Side-chain swaps in a minibinder against ribosomal protein uS8

The surface that this binder covers on bacterial small ribosomal subunit protein uS8 spans helices, strands and loops, and mixes charged side chains with polar and nonpolar ones. The binder, 72 residues long, lays two helices and their connecting loop across it. All structures and binding effects described here are computed, and none has been measured.

Target sequence: MAVHDTIGDFLTIIRNASAARKEKTVTQHSKMRLALLAILKDEGYIADYAEGQNDKGFKTLEITFKYVGSTPAITGIERHSTPGRRLYYGVREIPRVLGGLGVAILTTSKGVMRAREARENGIGGELVCKVW

Starting binder sequence: SLLEEVKVYEGRVKIIKKQIKSLEEEGFESPGDLEYYEMFKRELKESKKNLKKFVEKYYEKKYGKKLNYKVQ

Predicted complex (target, then binder):
């Protein structure tokens, strides 16, 4: 029986929409997805995001993608830690240098945050994704 | 090493418990929150199973005795 990974599903939606050069996409809402979008916007990978509702009254998230000329601002987005394969990092093990590769996002005991923030708080976490 | 695996699964259990507690206390704002809640509950169960396994293996290797470890 396959293990469902709703975080991975979300990242796939973003990757596919950005690669297809879509202006916007709408996904189902969750607090986790909202937290990820806040980081992506703050780091300049998406232009904007907005909470909304569909015709049935369920909450949604609208993502406005960012392009520099014809090139997506998101070069890549990868899910490394999954339900069946964990990538937990202690504070000393958190990747320190991504070069021009972008941002690592973790889940920690204090919430979803950038790897840099986790190091500043002295806490480890589980890698959610890398964006570049 | 067995000690590294124990550390990994202890950390994972702690993080997942926090996510579950947050969702239970704040409530679900959307079906997506319920989807994450169910995912985290499945992952907690699996992570506790692995933690128990690695703690017991580590204890047996270090002390030569069987342990029936109960994951909280």

At the start, the binder's first helix runs past target Arg86, Tyr88 and Thr107. Its loop meets target His29, Lys31 and Lys59, and its second helix covers target Asp5 to Ile7 and Ser30 to Arg33.

1. Swapping binder Val8 to Asn and Tyr36 to Glu is predicted to be beneficial. In the first helix, Val8 rests against target Arg86, whereas Asn8 hydrogen bonds to the backbone of target Arg86 and Tyr88. In the second helix, Glu36 covers less surface than the tyrosine ring but adds a hydrogen bond to target Ser30. Binder Glu43 also replaces Glu5 as the salt-bridge partner of target Arg86. The new hydrogen bonds may explain the gain, though neither swap can be credited separately. Both are kept.

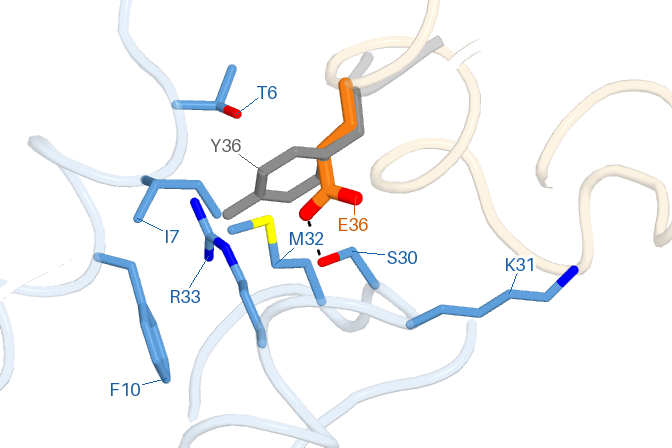
Binder Tyr36 to Glu, with the old side chain gray, the new one orange, and target residues including Ile7, Ser30 and Met32 blue. The close-ups each come from a single predicted structure, whose polar contacts are dashed; the text goes by what most predictions agree on, which may be fewer bonds.

2. Changing Met39 to Gln in the binder's second helix is predicted to be neutral. Methionine lies against target Asp5, and glutamine keeps that contact while hydrogen bonding to target Asp5 and Thr6. Polar groups must shed water to pair up, which may cancel the benefit here. Met39 stays.

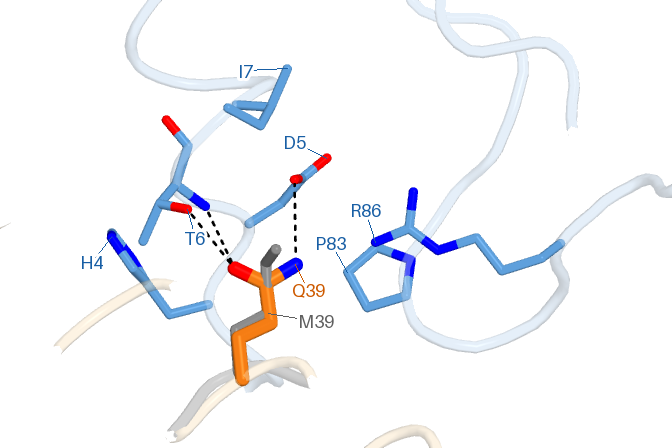
Binder Met39 to Gln beside target Asp5, Thr6 and Ile7.

3. With Arg12 changed to Val in its first helix, the binder outperforms the best design so far in silico. Arg12 forms a salt bridge with target Glu126 but also brings its positive charge close to target Arg86. Valine touches Arg86 without that repulsion, and binder Ile16 now reaches it too. Relief from the like charge plausibly outweighs the lost bridge, and Val12 is carried forward.

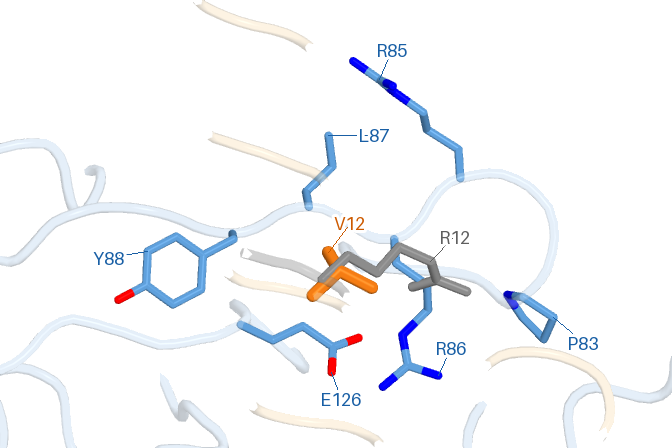
Binder Arg12 to Val near target Arg86, Tyr88 and Glu126.

4. Ile15 to Tyr and Glu26 to Trp, both in the binder's first helix, are together predicted to be strongly deleterious. Ile15 nestles against target Tyr88, Thr107 and Thr108, while Glu26 pairs with the charge of target Lys31. The variant cannot be placed reliably on the target, so its contacts are unknown. Crowding by either ring, or loss of the salt bridge, could be responsible. Neither swap is kept.

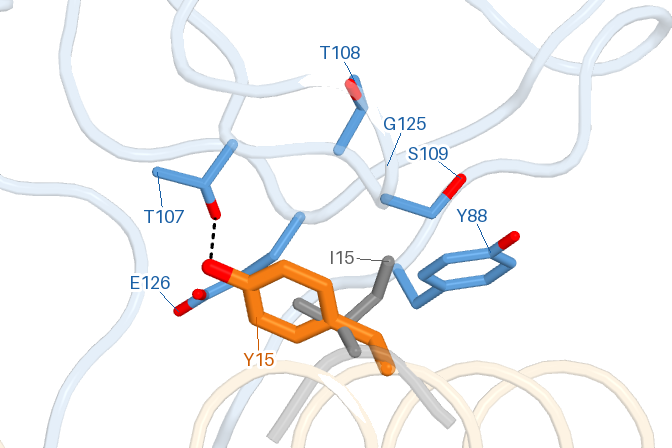
Binder Ile15 to Tyr with target Tyr88, Thr107 and Thr108.

5. A variant combining Gly11 to Trp with Glu36 to His underperforms badly in silico and is dropped. Binder Gly11, in the first helix, only grazes target Tyr88, while Glu36 hydrogen bonds to target Ser30 and lies against Ile7 and Met32. No dependable binding arrangement emerges. Tryptophan may lack room, or histidine may be a poor substitute for glutamate.

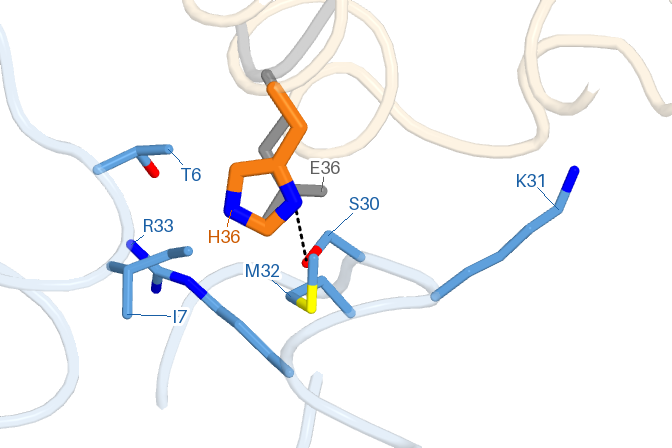
Binder Glu36 to His among target Ile7, Ser30 and Met32.

6. The single swap of Asp33 to Phe, early in the binder's second helix, is predicted to be highly deleterious. Aspartate touches target Lys31 and hydrogen bonds to its backbone, a bond that a phenyl ring cannot make. The variant's position on the target is uncertain, but the result suggests that this small polar side chain acts as an anchor. Asp33 stays.

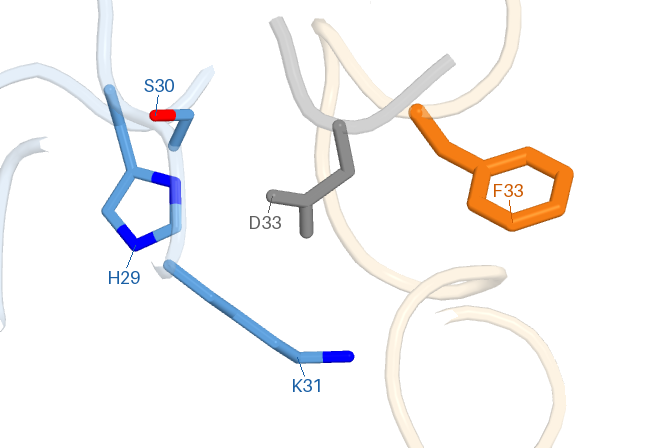
Binder Asp33 to Phe, overlaid on the earlier design's pose, with target His29, Ser30 and Lys31.

7. Swapping binder Gly11 to Ile and Ile15 to Asn gives a variant that underperforms by a wide margin in silico. Ile11 gains contact with target Tyr88, but Asn15 only skims the patch around target Thr107 that isoleucine covers. Binder Asn8 also loses its hydrogen bonds to the target backbone. The first helix seems less well seated, through either swap or both, and the pair is discarded.

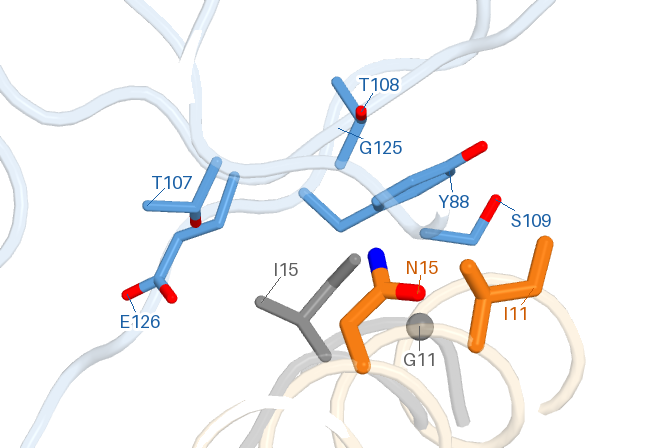
Binder Ile15 to Asn and Gly11 to Ile facing target Tyr88, Thr107 and Thr108.

8. Gly32 to Ser with Glu36 to His, both in the binder's second helix, is predicted to be severely deleterious. Gly32 sits at the edge of contact with target Gln28, His29 and Ser30, and Glu36 bonds to that same serine. The modelled complex is too uncertain to show new contacts. Sharing His36 with variant 5 casts suspicion on histidine, although neither variant isolates it. Both swaps are set aside.

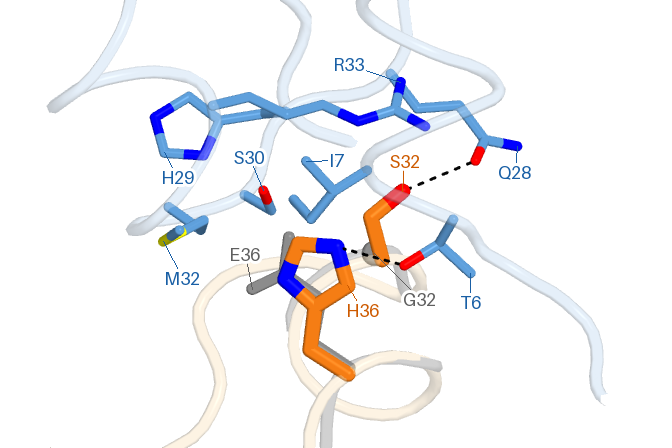
Binder Glu36 to His and Gly32 to Ser near target Gln28, His29, Ser30 and Met32.

9. The combination of binder Ile16 to Ala and Met39 to Gln outperforms the best design so far in silico. Ala16, in the first helix, gives up contact with target Arg86, and binder Tyr9 settles against that arginine. Gln39 again hydrogen bonds to target Asp5 and Thr6. Its neutral showing in variant 2 hints that alanine or the combination matters, but that comparison predates Val12. Both swaps are carried forward.

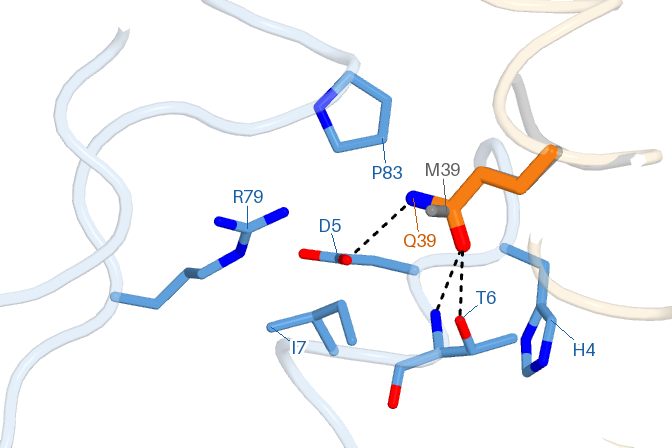
Binder Met39 to Gln with target His4, Asp5, Thr6 and Ile7.

10. Changing binder Val12 to Gln is predicted to be deleterious. Glutamine still touches target Arg86 and adds a hydrogen bond to its backbone, but binder Tyr9 loses its contact there. Taken with variant 3, this suggests that a compact nonpolar side chain suits the position better than a long polar one. Val12 remains.

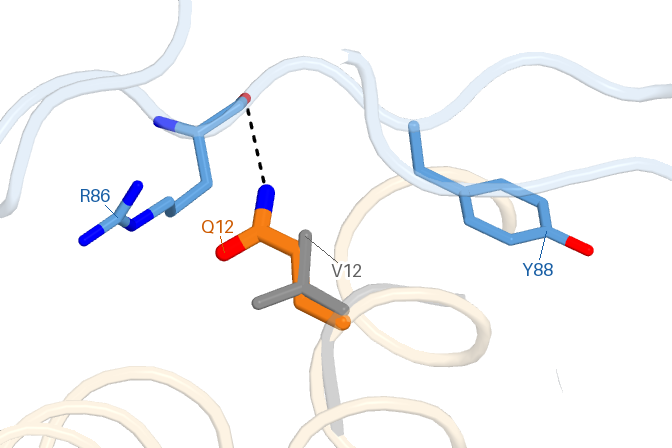
Binder Val12 to Gln beside target Arg86 and Tyr88.

11. Gln19 to Asp and Glu26 to Ala, in the binder's first helix, come out neutral in silico. Asp19 turns a simple contact with target Thr107 into a hydrogen bond. Ala26 cannot keep the salt bridge to target Lys31, but binder Glu29 and Asp33 take over that pairing, which may cushion the loss. The best design so far is unchanged.

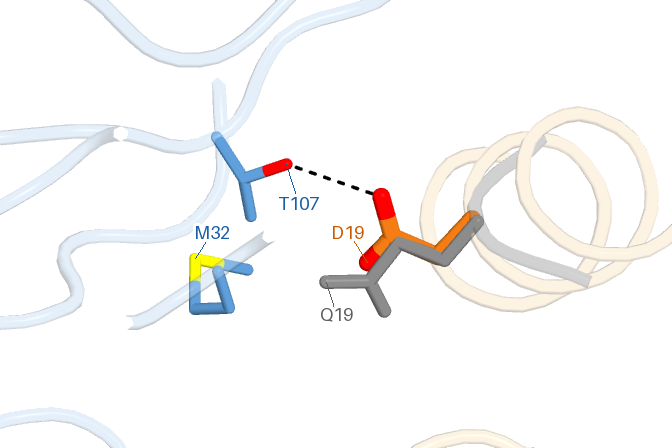
Binder Gln19 to Asp with target Met32 and Thr107.

12. A binder carrying Asn8 to Gly and Gln19 to Tyr underperforms in silico. Tyr19 reaches beyond target Thr107 to Met32 and Gly111 and hydrogen bonds to the backbone of target Val112. Gly8, however, loses the asparagine's bonds to the target backbone, and glycine tends to destabilize helices. Those costs may exceed anything the tyrosine adds. Neither swap is retained.

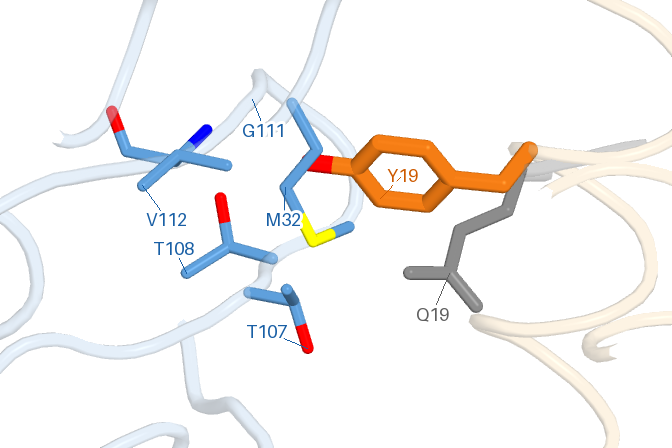
Binder Gln19 to Tyr near target Met32, Thr107, Gly111 and Val112.

13. Swapping Ser47 to Asp in the binder's second helix is predicted to be beneficial. Serine scarcely reaches target Arg86, whereas aspartate lies against it and forms a salt bridge, the likeliest source of the gain. Farther away, binder Asp33 gains a salt bridge to target Lys31. Asp47 is kept.

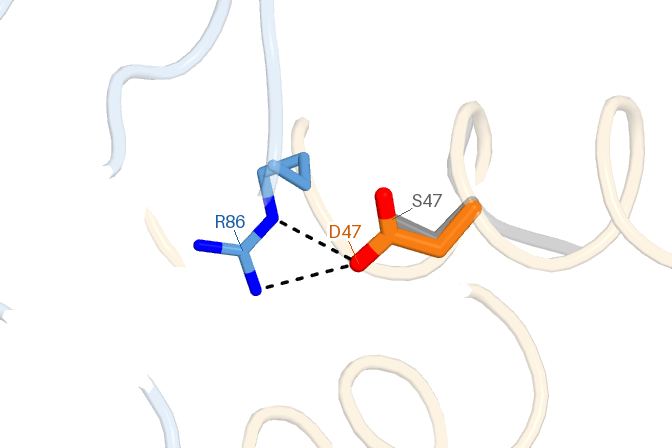
Binder Ser47 to Asp next to target Arg86.

14. With Ser30 to Asp in its loop and Glu43 to Pro in its second helix, the binder underperforms sharply in silico. Asp30 gains a salt bridge to target Lys59 but loses serine's hydrogen bond to the backbone of target His29. Pro43 touches target Val3 and forfeits the salt bridge to target Arg86. Proline also breaks a helix's internal hydrogen bonding, making it a plausible but unproven cause. The pair is rejected.

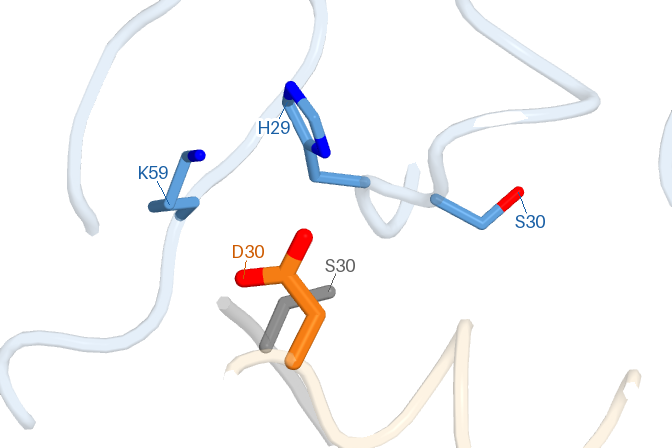
Binder Ser30 to Asp with target His29, Ser30 and Lys59.

15. Changing binder Asn8 to Asp and Glu36 to Asp is predicted to be deleterious. Asp8 loses the backbone bonds to target Arg86 and Tyr88 and puts a negative charge near target Glu93. The shorter Asp36 hydrogen bonds to target Thr6 and Ser30 but no longer rests on Ile7 and Met32. Either change could account for the result, and neither is kept.

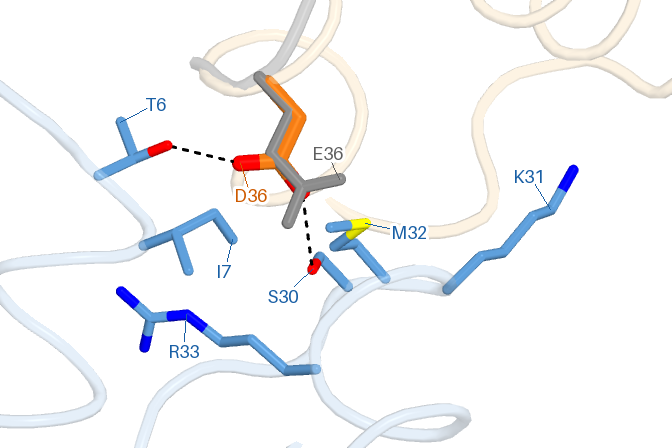
Binder Glu36 to Asp among target Thr6, Ile7, Ser30 and Met32.

16. On its own, binder Ile15 to Tyr is predicted to be strongly deleterious. The ring keeps contact with target Tyr88 and reaches Ser109, but abandons target Thr107, Thr108 and Glu126. This swap could therefore suffice to explain variant 4. Together with variant 7, it suggests a site that fits isoleucine better than a large ring or a small amide. Ile15 stays.

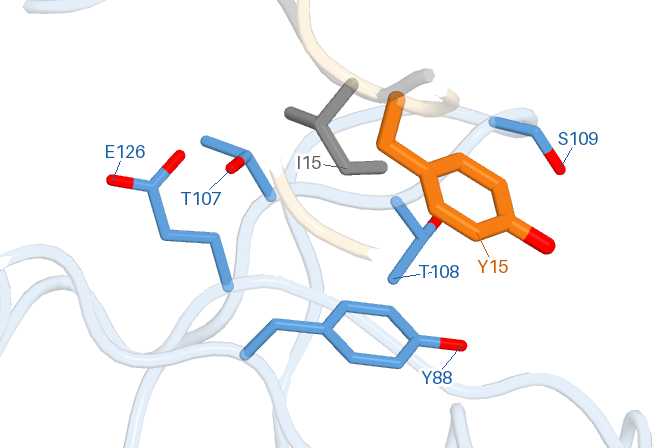
Binder Ile15 to Tyr beside target Tyr88, Thr107, Thr108 and Ser109.

The best design overall is variant 13, which far outperforms the start in silico and has a confidently predicted interface. It carries Val8 to Asn, Arg12 to Val, Ile16 to Ala, Tyr36 to Glu, Met39 to Gln and Ser47 to Asp.

Final binder sequence: SLLEEVKNYEGVVKIAKKQIKSLEEEGFESPGDLEEYEQFKRELKEDKKNLKKFVEKYYEKKYGKKLNYKVQ

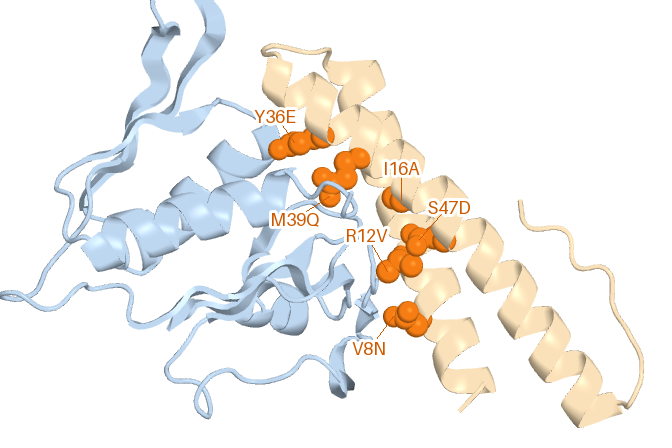
The whole final complex, with the target pale blue, the binder pale orange and side chains that differ from the start as orange spheres.

Around target Arg86 and Tyr88, the predictions favor a binder with an amide at position 8 to bond to the target backbone, compact nonpolar side chains at 12 and 15, and acids at 43 and 47 to pair with the arginine. Along target His29 to Met32, they favor keeping binder Ser30, Asp33 and Glu36, which all hydrogen bond to the backbone, while binder Gln39 meets target Asp5 and Thr6 nearby. The evidence is clearest at binder positions 12, 15, 33 and 47, where single swaps change the outcome.

The predictions disfavor a long polar or positive side chain at binder position 12 and aromatic rings at 15 or 33. Less certainly, since these come paired with other swaps, they disfavor glycine or aspartate at 8, bulk at 11, histidine or aspartate at 36, and proline at 43. An added hydrogen bond does not by itself improve predicted binding, so each should be weighed against the contacts it displaces.